# Fitting a helical minibinder to a Bacillaceae integrase

How does a small protein grip a surface that is part oil and part salt? This site on an integrase/recombinase from Bacillaceae mixes leucines, isoleucines and phenylalanines with lysines, arginine and glutamines, mostly on helices. A binder has to cover nonpolar surface without leaving polar groups stranded, away from both water and a partner.

Every structure and outcome here is a computational prediction, and none comes from an assay.

Target sequence: MKNNDFQELLQNFFLKWMMGQKKVSPSTIQAYKDTFRILLKYMNEEHGVKAISISMEAIDADAIIGFLHYLENNRRNTFRTVNNRLAAIKSFMEYVSYECPEYSGTVRKIKAIPFRK

Starting minibinder, 93 residues: DKEFKELAKKIKKQLKKIKKTEYYDSFARIIEYALIYSLLGGSKDSEKQVQKKIDKLKKQPLDKDQKKFLKLLREFNFLLMFSDKDEIIKIFK

A model of the two together, with the target as the first chain:
């Protein structure tokens, strides 16, 4: 049985999936790490949740939409940057659906979030 | 950064508590590899070695203090993955 702890899922996404099986380039790995670093900081600042305490239930579509608005409005990111951050999150959620099918509903909703035009 | 600094202090304290107990060398080596990964730009091998050693320890008959330490190490390793290099350097100067 796979652990459905957000911290373990995110670590395994990088260590087992991206670095191990997919052999993703180091530059892509770093860009994805940057996305999750910013997301963890956002969750702490906006919702008062420590990085080690974030649950998978806290990472829902509304939280991700709020994060994208934060990138646009507070960090003044371009749509290209916002879309790159969203792509990293969608890739992680795809991994989550593979490892933890019980989150398939949440994953589907997050994957449906449109890229900015 | 505050969360990571507090955890690093707990790690140092807890490592001292388990000195001379069974598995101490395994715990100490996990910390060494995690620091090398974070401070020196780490290799894929260092990250995999840290996770492999943690997975091995999870299967052992650990005592209360060692179980507490393993939990802290998992949290520490997670925060190291996403920590700023400058923050890590400040902690371990």
């Amino acid at each position: 049985m796979k652990n459905n702890d957000f911290q373990e899922l995110l670590q395994n996404f990088f260590l087992k999936w991206m670095m191990g099986q997919k052999k993703v380039s180091p530059s892509t790995i770093q860009a994805y790490k940057d996305t999750f670093r910013i997301l963890l900081k956002y969750m702490n600042e906006e919702h008062g949740v420590k990085a080690i305490s974030i649950s998978m239930e806290a990472i829902d579509a509304d939280a991700i939409i709020g994060f994208l608005h934060y990138l646009e409005n507070n960090r003044r990111n371009t749509f290209r940057t916002v879309n790159n951050r969203l792509a990293a999150i969608k890739s992680f959620m795809e991994y989550v659906s593979y490892e933890c099918p019980e989150y398939s509903g949440t994953v589907r909703k997050i994957k449906a979030i449109p890229f900015r035009k | 950064d505050k969360e990571f600094k507090e955890l690093a202090k707990k790690i140092k304290k807890q490592l001292k508590k388990i000195k001379k107990t069974e598995y101490y060398d395994s715990f100490a080596r996990i910390i060494e590899y995690a620091l090398i990964y974070s401070l020196l730009g780490g290799s894929k091998d260092s990250e995999k070695q840290v996770q492999k050693k943690i997975d091995k320890l999870k299967k052992q008959p650990l005592d209360k203090d060692q179980k507490k330490f393993l939990k802290l190490l998992r949290e520490f390793n997670f925060l190291l993955m996403f920590s700023d290099k400058d923050e890590i350097i400040k902690i371990f100067k």

All replacements are in the binder. Each mutant is made from the running best and compared with it.

## Helices 3 and 4

Is binding preserved in the mutant with Phe78 to Thr and Met81 to Gln?

Result: No, predicted binding is greatly reduced. In the starting design, Phe78 lies against the target's Gln7, Leu10, Gln11, Leu40 and Ala51, and Met81 against its Gln11, Phe14 and Leu15. The mutant cannot be placed reliably. Lost nonpolar packing is the likely cause, though either replacement could be responsible.

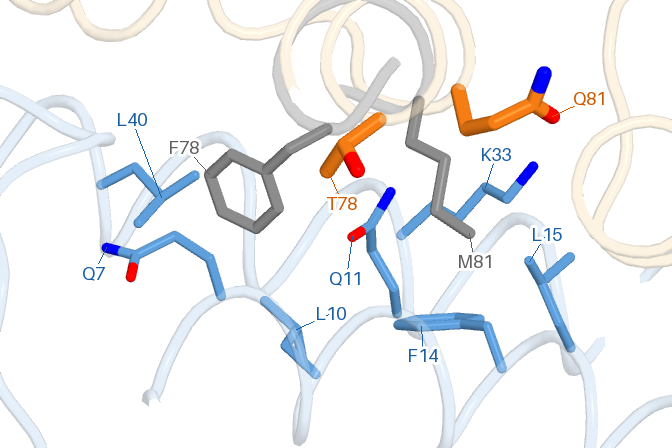
Phe78 to Thr and Met81 to Gln, overlaid on the earlier pose near target Leu10, Phe14 and Leu15, with old side chains gray, new ones orange and target residues blue. Here and below, any dashes link polar atoms that lie close in one sampled model; the discussion ignores those that don't recur across predictions.

Does Leu7 to Ser with Gln51 to Phe improve or worsen binding?

Result: It improves predicted binding, and this mutant becomes the running best. Binder position 7 has no lasting contact either way. Position 51 meets target Leu15 before and after, and a phenyl ring plausibly suits that leucine better than a polar amide does, but the pair shares the credit.

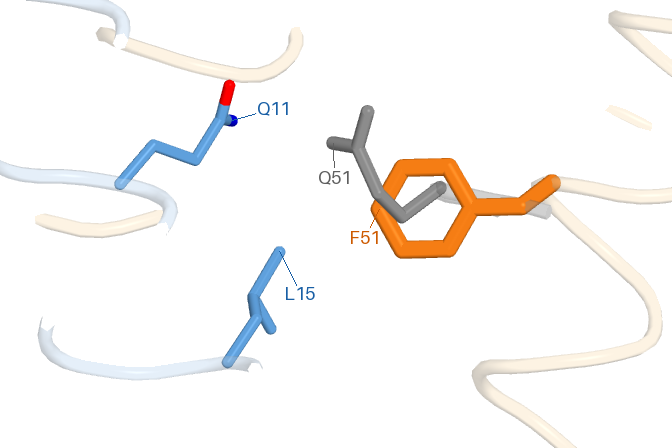
Gln51 to Phe beside target Gln11 and Leu15.

## The tip of helix 1 and the wider binding face

If we introduce Glu3 to Arg, Glu6 to Pro, Phe51 to Met and Phe78 to Trp, does binding go down?

Result: Yes, it is predicted to drop steeply. Glu3 normally rests on target Lys50 and Ala51 and hydrogen-bonds to the backbone of Ala51 and Ile52, while Glu6 only grazes Lys50. No dependable complex emerges now. The reversed charge, a proline within a helix and a bulkier ring at position 78 are all suspects.

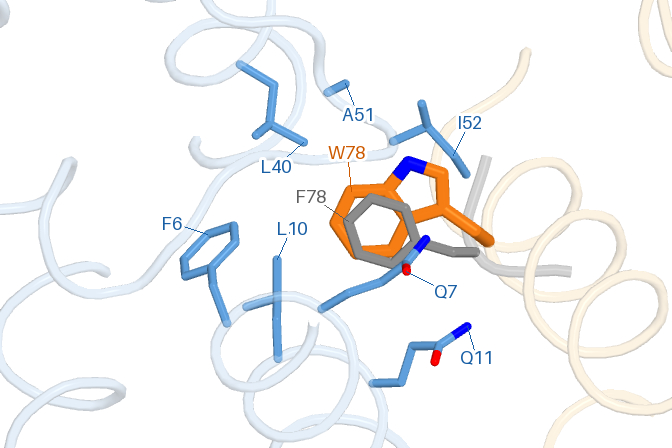
Phe78 to Trp among target Phe6, Leu10, Leu40 and Ile52.

Does binding survive Glu3 to Trp together with Glu75 to Tyr?

Result: No, modelled binding is far weaker. Both glutamates contact target Ile52 in the running best, and with aromatics in their place the binder's position becomes uncertain. Tryptophan cannot accept hydrogen bonds as a carboxylate does, which may be part of the cost.

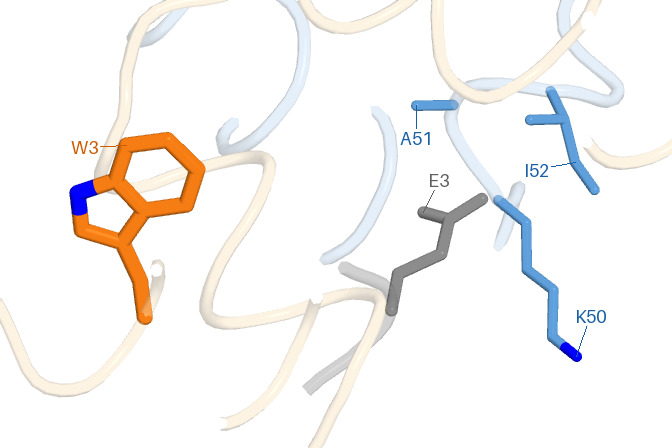
Glu3 to Trp, overlaid on the earlier pose beside target Lys50, Ala51 and Ile52.

Does Glu3 to Arg with Lys44 to Tyr help or hurt?

Result: It hurts predicted binding badly. Lys44 only brushes target Gly20, whereas Tyr44 settles against the target's Met19 and Ile29, and binder Arg74 gains a salt bridge to target Glu8. However, Arg3 keeps none of the glutamate's contacts, and binder Glu47 leaves target Leu15. The losses appear to outweigh the gains.

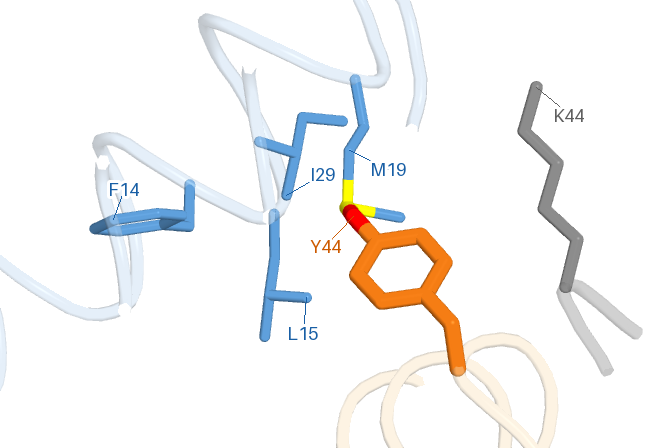
Lys44 to Tyr near target Met19 and Ile29, with the old binder overlaid on the new pose.

Suppose we combine Glu3 to Leu, Phe51 to Leu, Glu75 to Ser and Phe82 to Gln: does binding fall?

Result: Yes, computed binding falls a long way. In the running best, Phe82 nestles among the target's Leu10, Phe14, Lys33, Phe36, Arg37 and Leu40. The mutant sits differently, and none of its new side chains holds a steady contact, probably because several supports go at once.

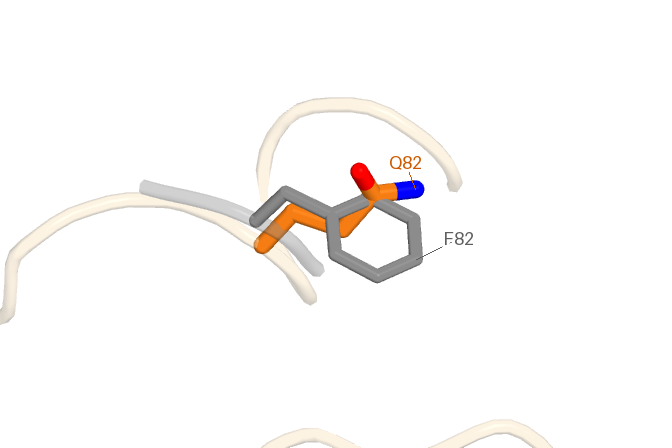
Phe82 to Gln, with the old binder overlaid on the new pose.

## The middle of the interface and its flanks

Is binding preserved with Glu47 to Ile, Phe51 to Tyr, Asn77 to Met and Met81 to Tyr?

Result: Yes, predicted binding is essentially preserved, and the running best stays. Ile47 and Tyr51 still cover target Leu15. Tyr51 adds a hydrogen bond to target Gln11, which position 77 continues to graze. Tyr81 keeps the target's Phe14 and Leu15 and trades Gln11 for packing and a backbone hydrogen bond with Lys33, which binder Phe82 no longer touches. These exchanges seem to balance.

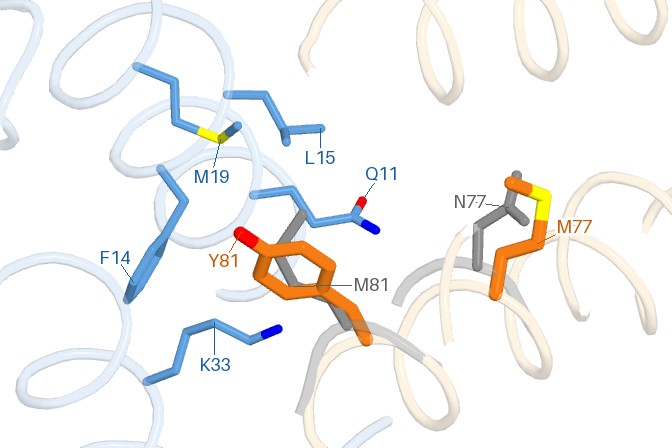
Met81 to Tyr and Asn77 to Met near target Gln11, Phe14, Leu15 and Lys33.

Is binding better or worse after Tyr37 to Val, Glu47 to Val, Asn77 to Asp and Phe82 to Tyr?

Result: Far worse, by prediction, with no trustworthy placement. Tyr37 and Asn77 have only glancing contacts to lose, with target Met19 and Gln11 respectively, and Glu47 leans on target Leu15. An added hydroxyl may fit poorly in the largely nonpolar pocket around position 82, but this mutant does not isolate that effect.

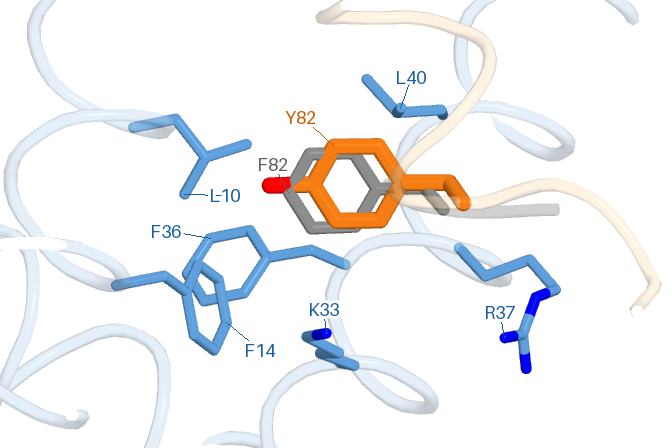
Phe82 to Tyr among target Leu10, Phe14, Phe36 and Leu40.

If we introduce Glu75 to Leu and Leu79 to Met, does binding go down?

Result: Yes, it is predicted to drop. Both positions keep target Ile52, while Leu75 adds target Gln7 and Met79 adds target Ala51. Elsewhere, binder Phe51 reaches target Lys16, and binder Lys58 and Arg74 form salt bridges with target Glu8 and Asp5. Yet binder Glu3 and Glu47 lose their packing on target Ala51 and Leu15, so the new contacts may come at the expense of the original fit.

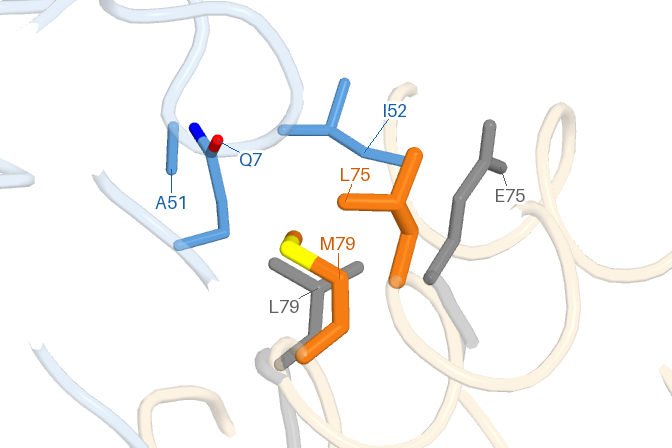
Leu79 to Met and Glu75 to Leu beside target Gln7, Ala51 and Ile52.

Does the Lys44 to Met mutant retain binding?

Result: Yes, modelled binding is about the same, and the replacement is not kept. Where lysine skims target Gly20, methionine lies against the target's Phe14, Met19, Ile29 and Lys33. The contacts do not explain why this brings no benefit.

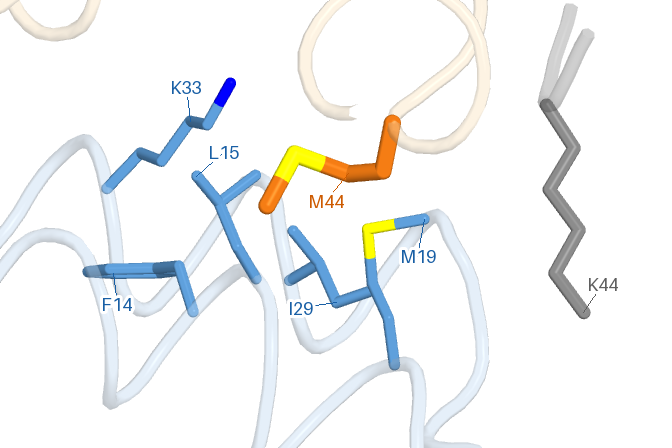
Lys44 to Met near target Phe14, Met19, Ile29 and Lys33, with the old binder overlaid on the new pose.

Does Arg74 to Ser improve or worsen binding?

Result: Neither, as the prediction looks neutral, and the running best is unchanged. Arginine has no steady partner here, and serine only brushes the target's Gln7 and Gln11. Binder Phe51 gains packing on that same Gln11, to no evident effect.

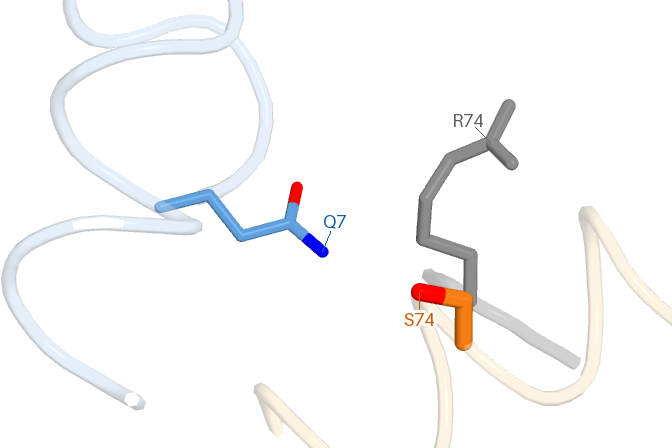
Arg74 to Ser beside target Gln7.

With Glu3 to Tyr and Phe82 to Asp, does binding decline?

Result: Yes, predicted binding declines sharply, and no convincing complex remains. Tyrosine removes the carboxylate that meets the target's backbone, and aspartate would bring a charge among the target's Leu10, Phe14, Phe36 and Leu40. Either could be costly.

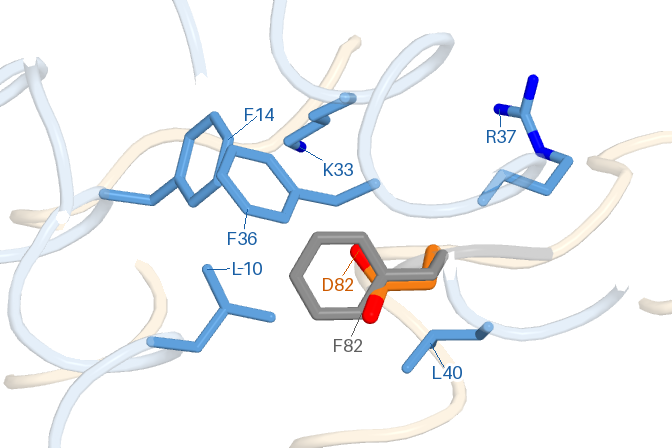
Phe82 to Asp, overlaid on the earlier pose among target Leu10, Phe14, Phe36 and Leu40.

## Along helix 4 and out to the periphery

Is binding preserved with Phe78 to Thr alone?

Result: No, computed binding is greatly reduced, and the binder has no reliable seat. This time a single replacement is responsible. Threonine is probably too short to span the target's Gln7, Leu10, Leu40 and Ala51 as the ring does, and its branched shape is less favorable in a helix.

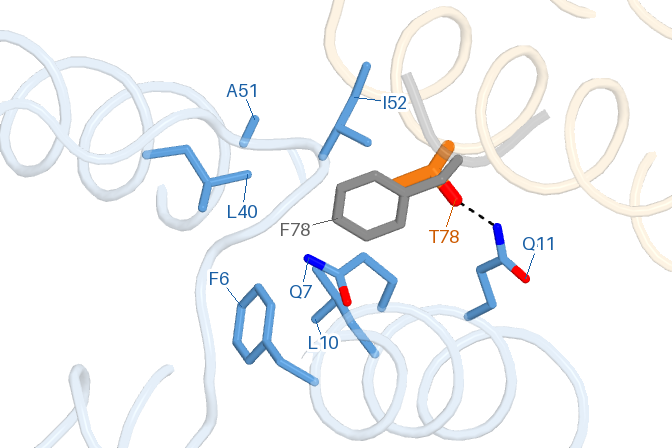
Phe78 to Thr among target Gln7, Leu10, Leu40 and Ala51.

Does Asn77 to Leu strengthen or weaken binding?

Result: It strengthens predicted binding and joins the running best. Both side chains merely graze target Gln11, so contacts do not explain the gain. Leucine favors helices more than asparagine does and might steady helix 4, although the earlier mutant containing Met77, another good helix former, shows no net gain.

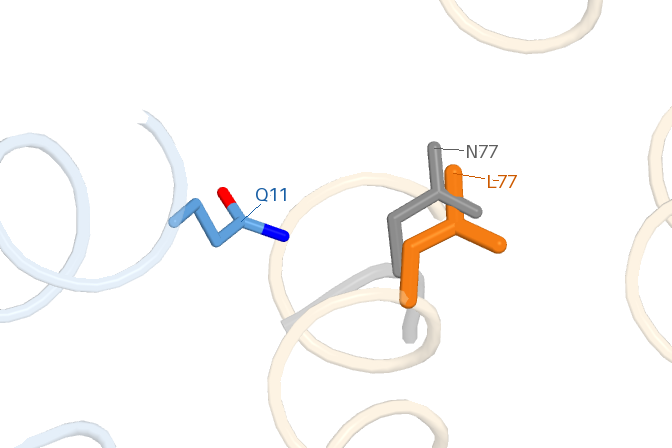
Asn77 to Leu beside target Gln11.

If we introduce Ala8 to Leu, Lys10 to Glu, Tyr33 to Glu and Arg74 to Ser, does binding go down?

Result: No, it is predicted to go up, and all four are carried forward. Binder positions 8, 10 and 33 have no lasting target contact before or after, and position 74 remains marginal. Binder Lys48 gains packing on target Met19, while binder Met81 loses target Phe14. The benefit may be indirect, and no single replacement can claim it, particularly as Arg74 to Ser looks neutral alone.

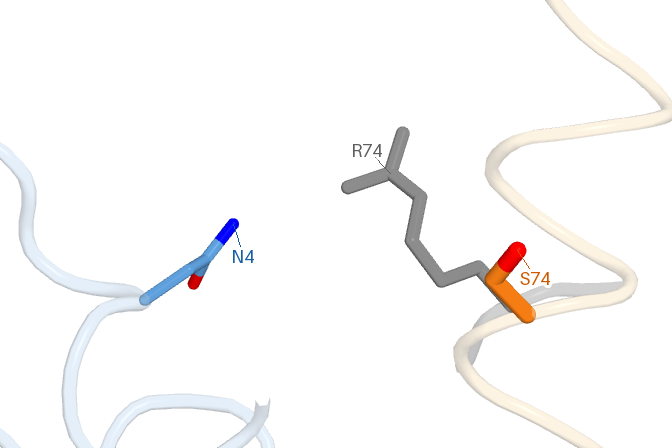
Arg74 to Ser near target Asn4.

Does this running best keep its binding with Phe78 to Thr?

Result: No, modelled binding is again far weaker. Without the ring against the target's Gln7, Leu10, Gln11, Leu40 and Ala51, the binder cannot be positioned with confidence. The gains elsewhere apparently cannot compensate.

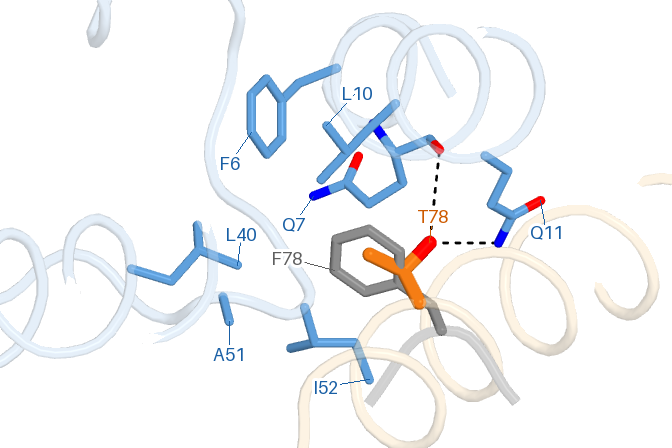
Phe78 to Thr among target Leu10, Gln11, Leu40 and Ala51.

Do Glu3 to Gln, Glu47 to Met, Phe51 to Tyr and Leu79 to Trp together improve or worsen binding?

Result: They greatly worsen predicted binding, leaving no dependable complex. Gln3 lacks the charge that may reinforce the backbone hydrogen bonds, Met47 cannot keep the glutamate's salt bridge to target Lys33, and Trp79 may crowd target Ile52. Tyr51, replacing a ring that covers target Gln11 and Leu15, is a weaker suspect because it also occurs in a neutral mutant.

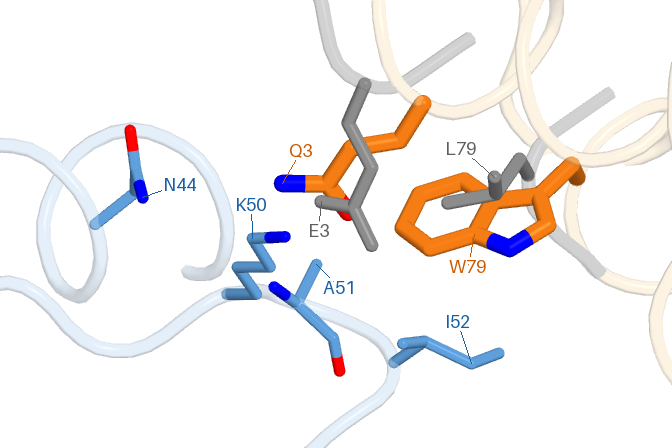
Glu3 to Gln and Leu79 to Trp near target Asn44, Lys50, Ala51 and Ile52.

If we change Val50 to Ile, does binding drop?

Result: No, computed binding holds steady, and the running best keeps valine. Neither side chain is in sustained contact with the target, so the extra carbon probably matters little to the interface.

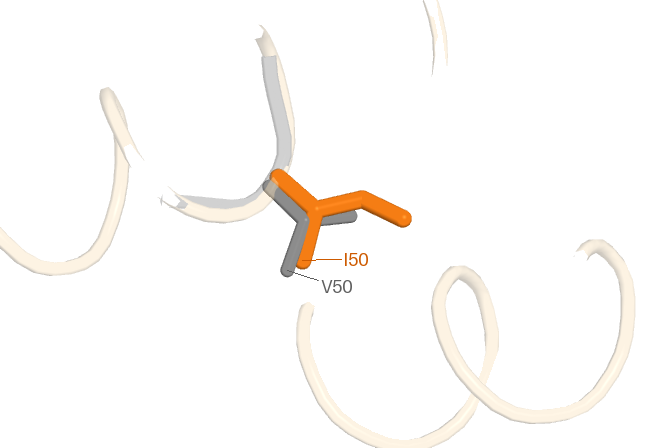
Val50 to Ile, with no target residue near enough to draw.

Is binding preserved with Asp65 to Tyr and Lys93 to Asn?

Result: Yes, it is predicted to be essentially preserved, and the pair is not adopted. Position 65 in helix 4 and position 93 at the binder's tail make no consistent target contact before or after.

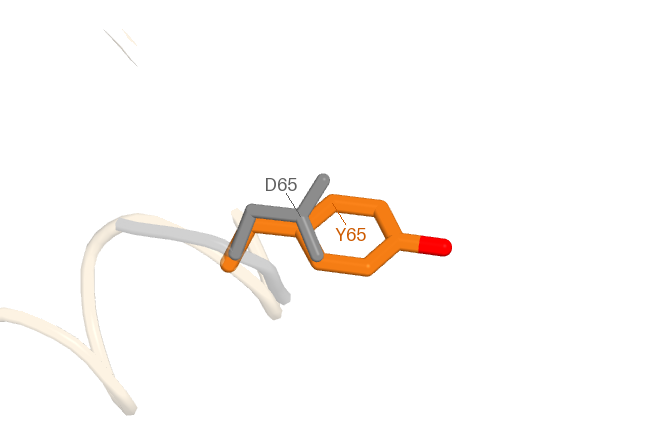
Asp65 to Tyr, with no target residue near enough to draw.

## The whole interface

The overall best carries Leu7 to Ser, Ala8 to Leu, Lys10 to Glu, Tyr33 to Glu, Gln51 to Phe, Arg74 to Ser and Asn77 to Leu. It is predicted to bind far better than the starting design, and its interface is modelled with confidence.

Final sequence: DKEFKESLKEIKKQLKKIKKTEYYDSFARIIEEALIYSLLGGSKDSEKQVFKKIDKLKKQPLDKDQKKFLKLLSEFLFLLMFSDKDEIIKIFK

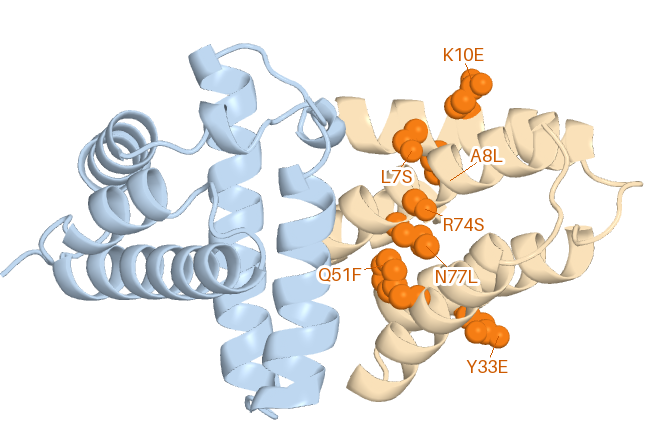
The final complex, with the target pale blue, the binder pale orange and side chains that differ from the start as orange spheres.

What does this target want? The predictions favor a nonpolar face on binder helix 4, with Phe78 and Phe82 against the target's Leu10, Leu40 and their neighbors, flanked by binder Leu79 and Met81. The case is firmest for Phe78, whose replacement by threonine is very costly by itself. Every mutant that replaces Phe82 also fares far worse, though always with other changes.

Around that center, they favor Glu3 facing the backbone of target Ala51 and Ile52, again on evidence from combined replacements, and Glu75 beside the same Ile52. An aromatic ring at binder position 51 appears to suit target Leu15. Binder Glu47 pairs with target Lys33, although one mutant tolerates isoleucine there, and leucine at binder position 77 helps while scarcely touching the target.

The predictions argue against small or polar side chains in place of the helix 4 phenylalanines, against giving up the carboxylate at position 3, and against assuming that larger rings or extra contacts will help. They favor keeping the central contacts intact and seeking gains beside them and beyond the interface.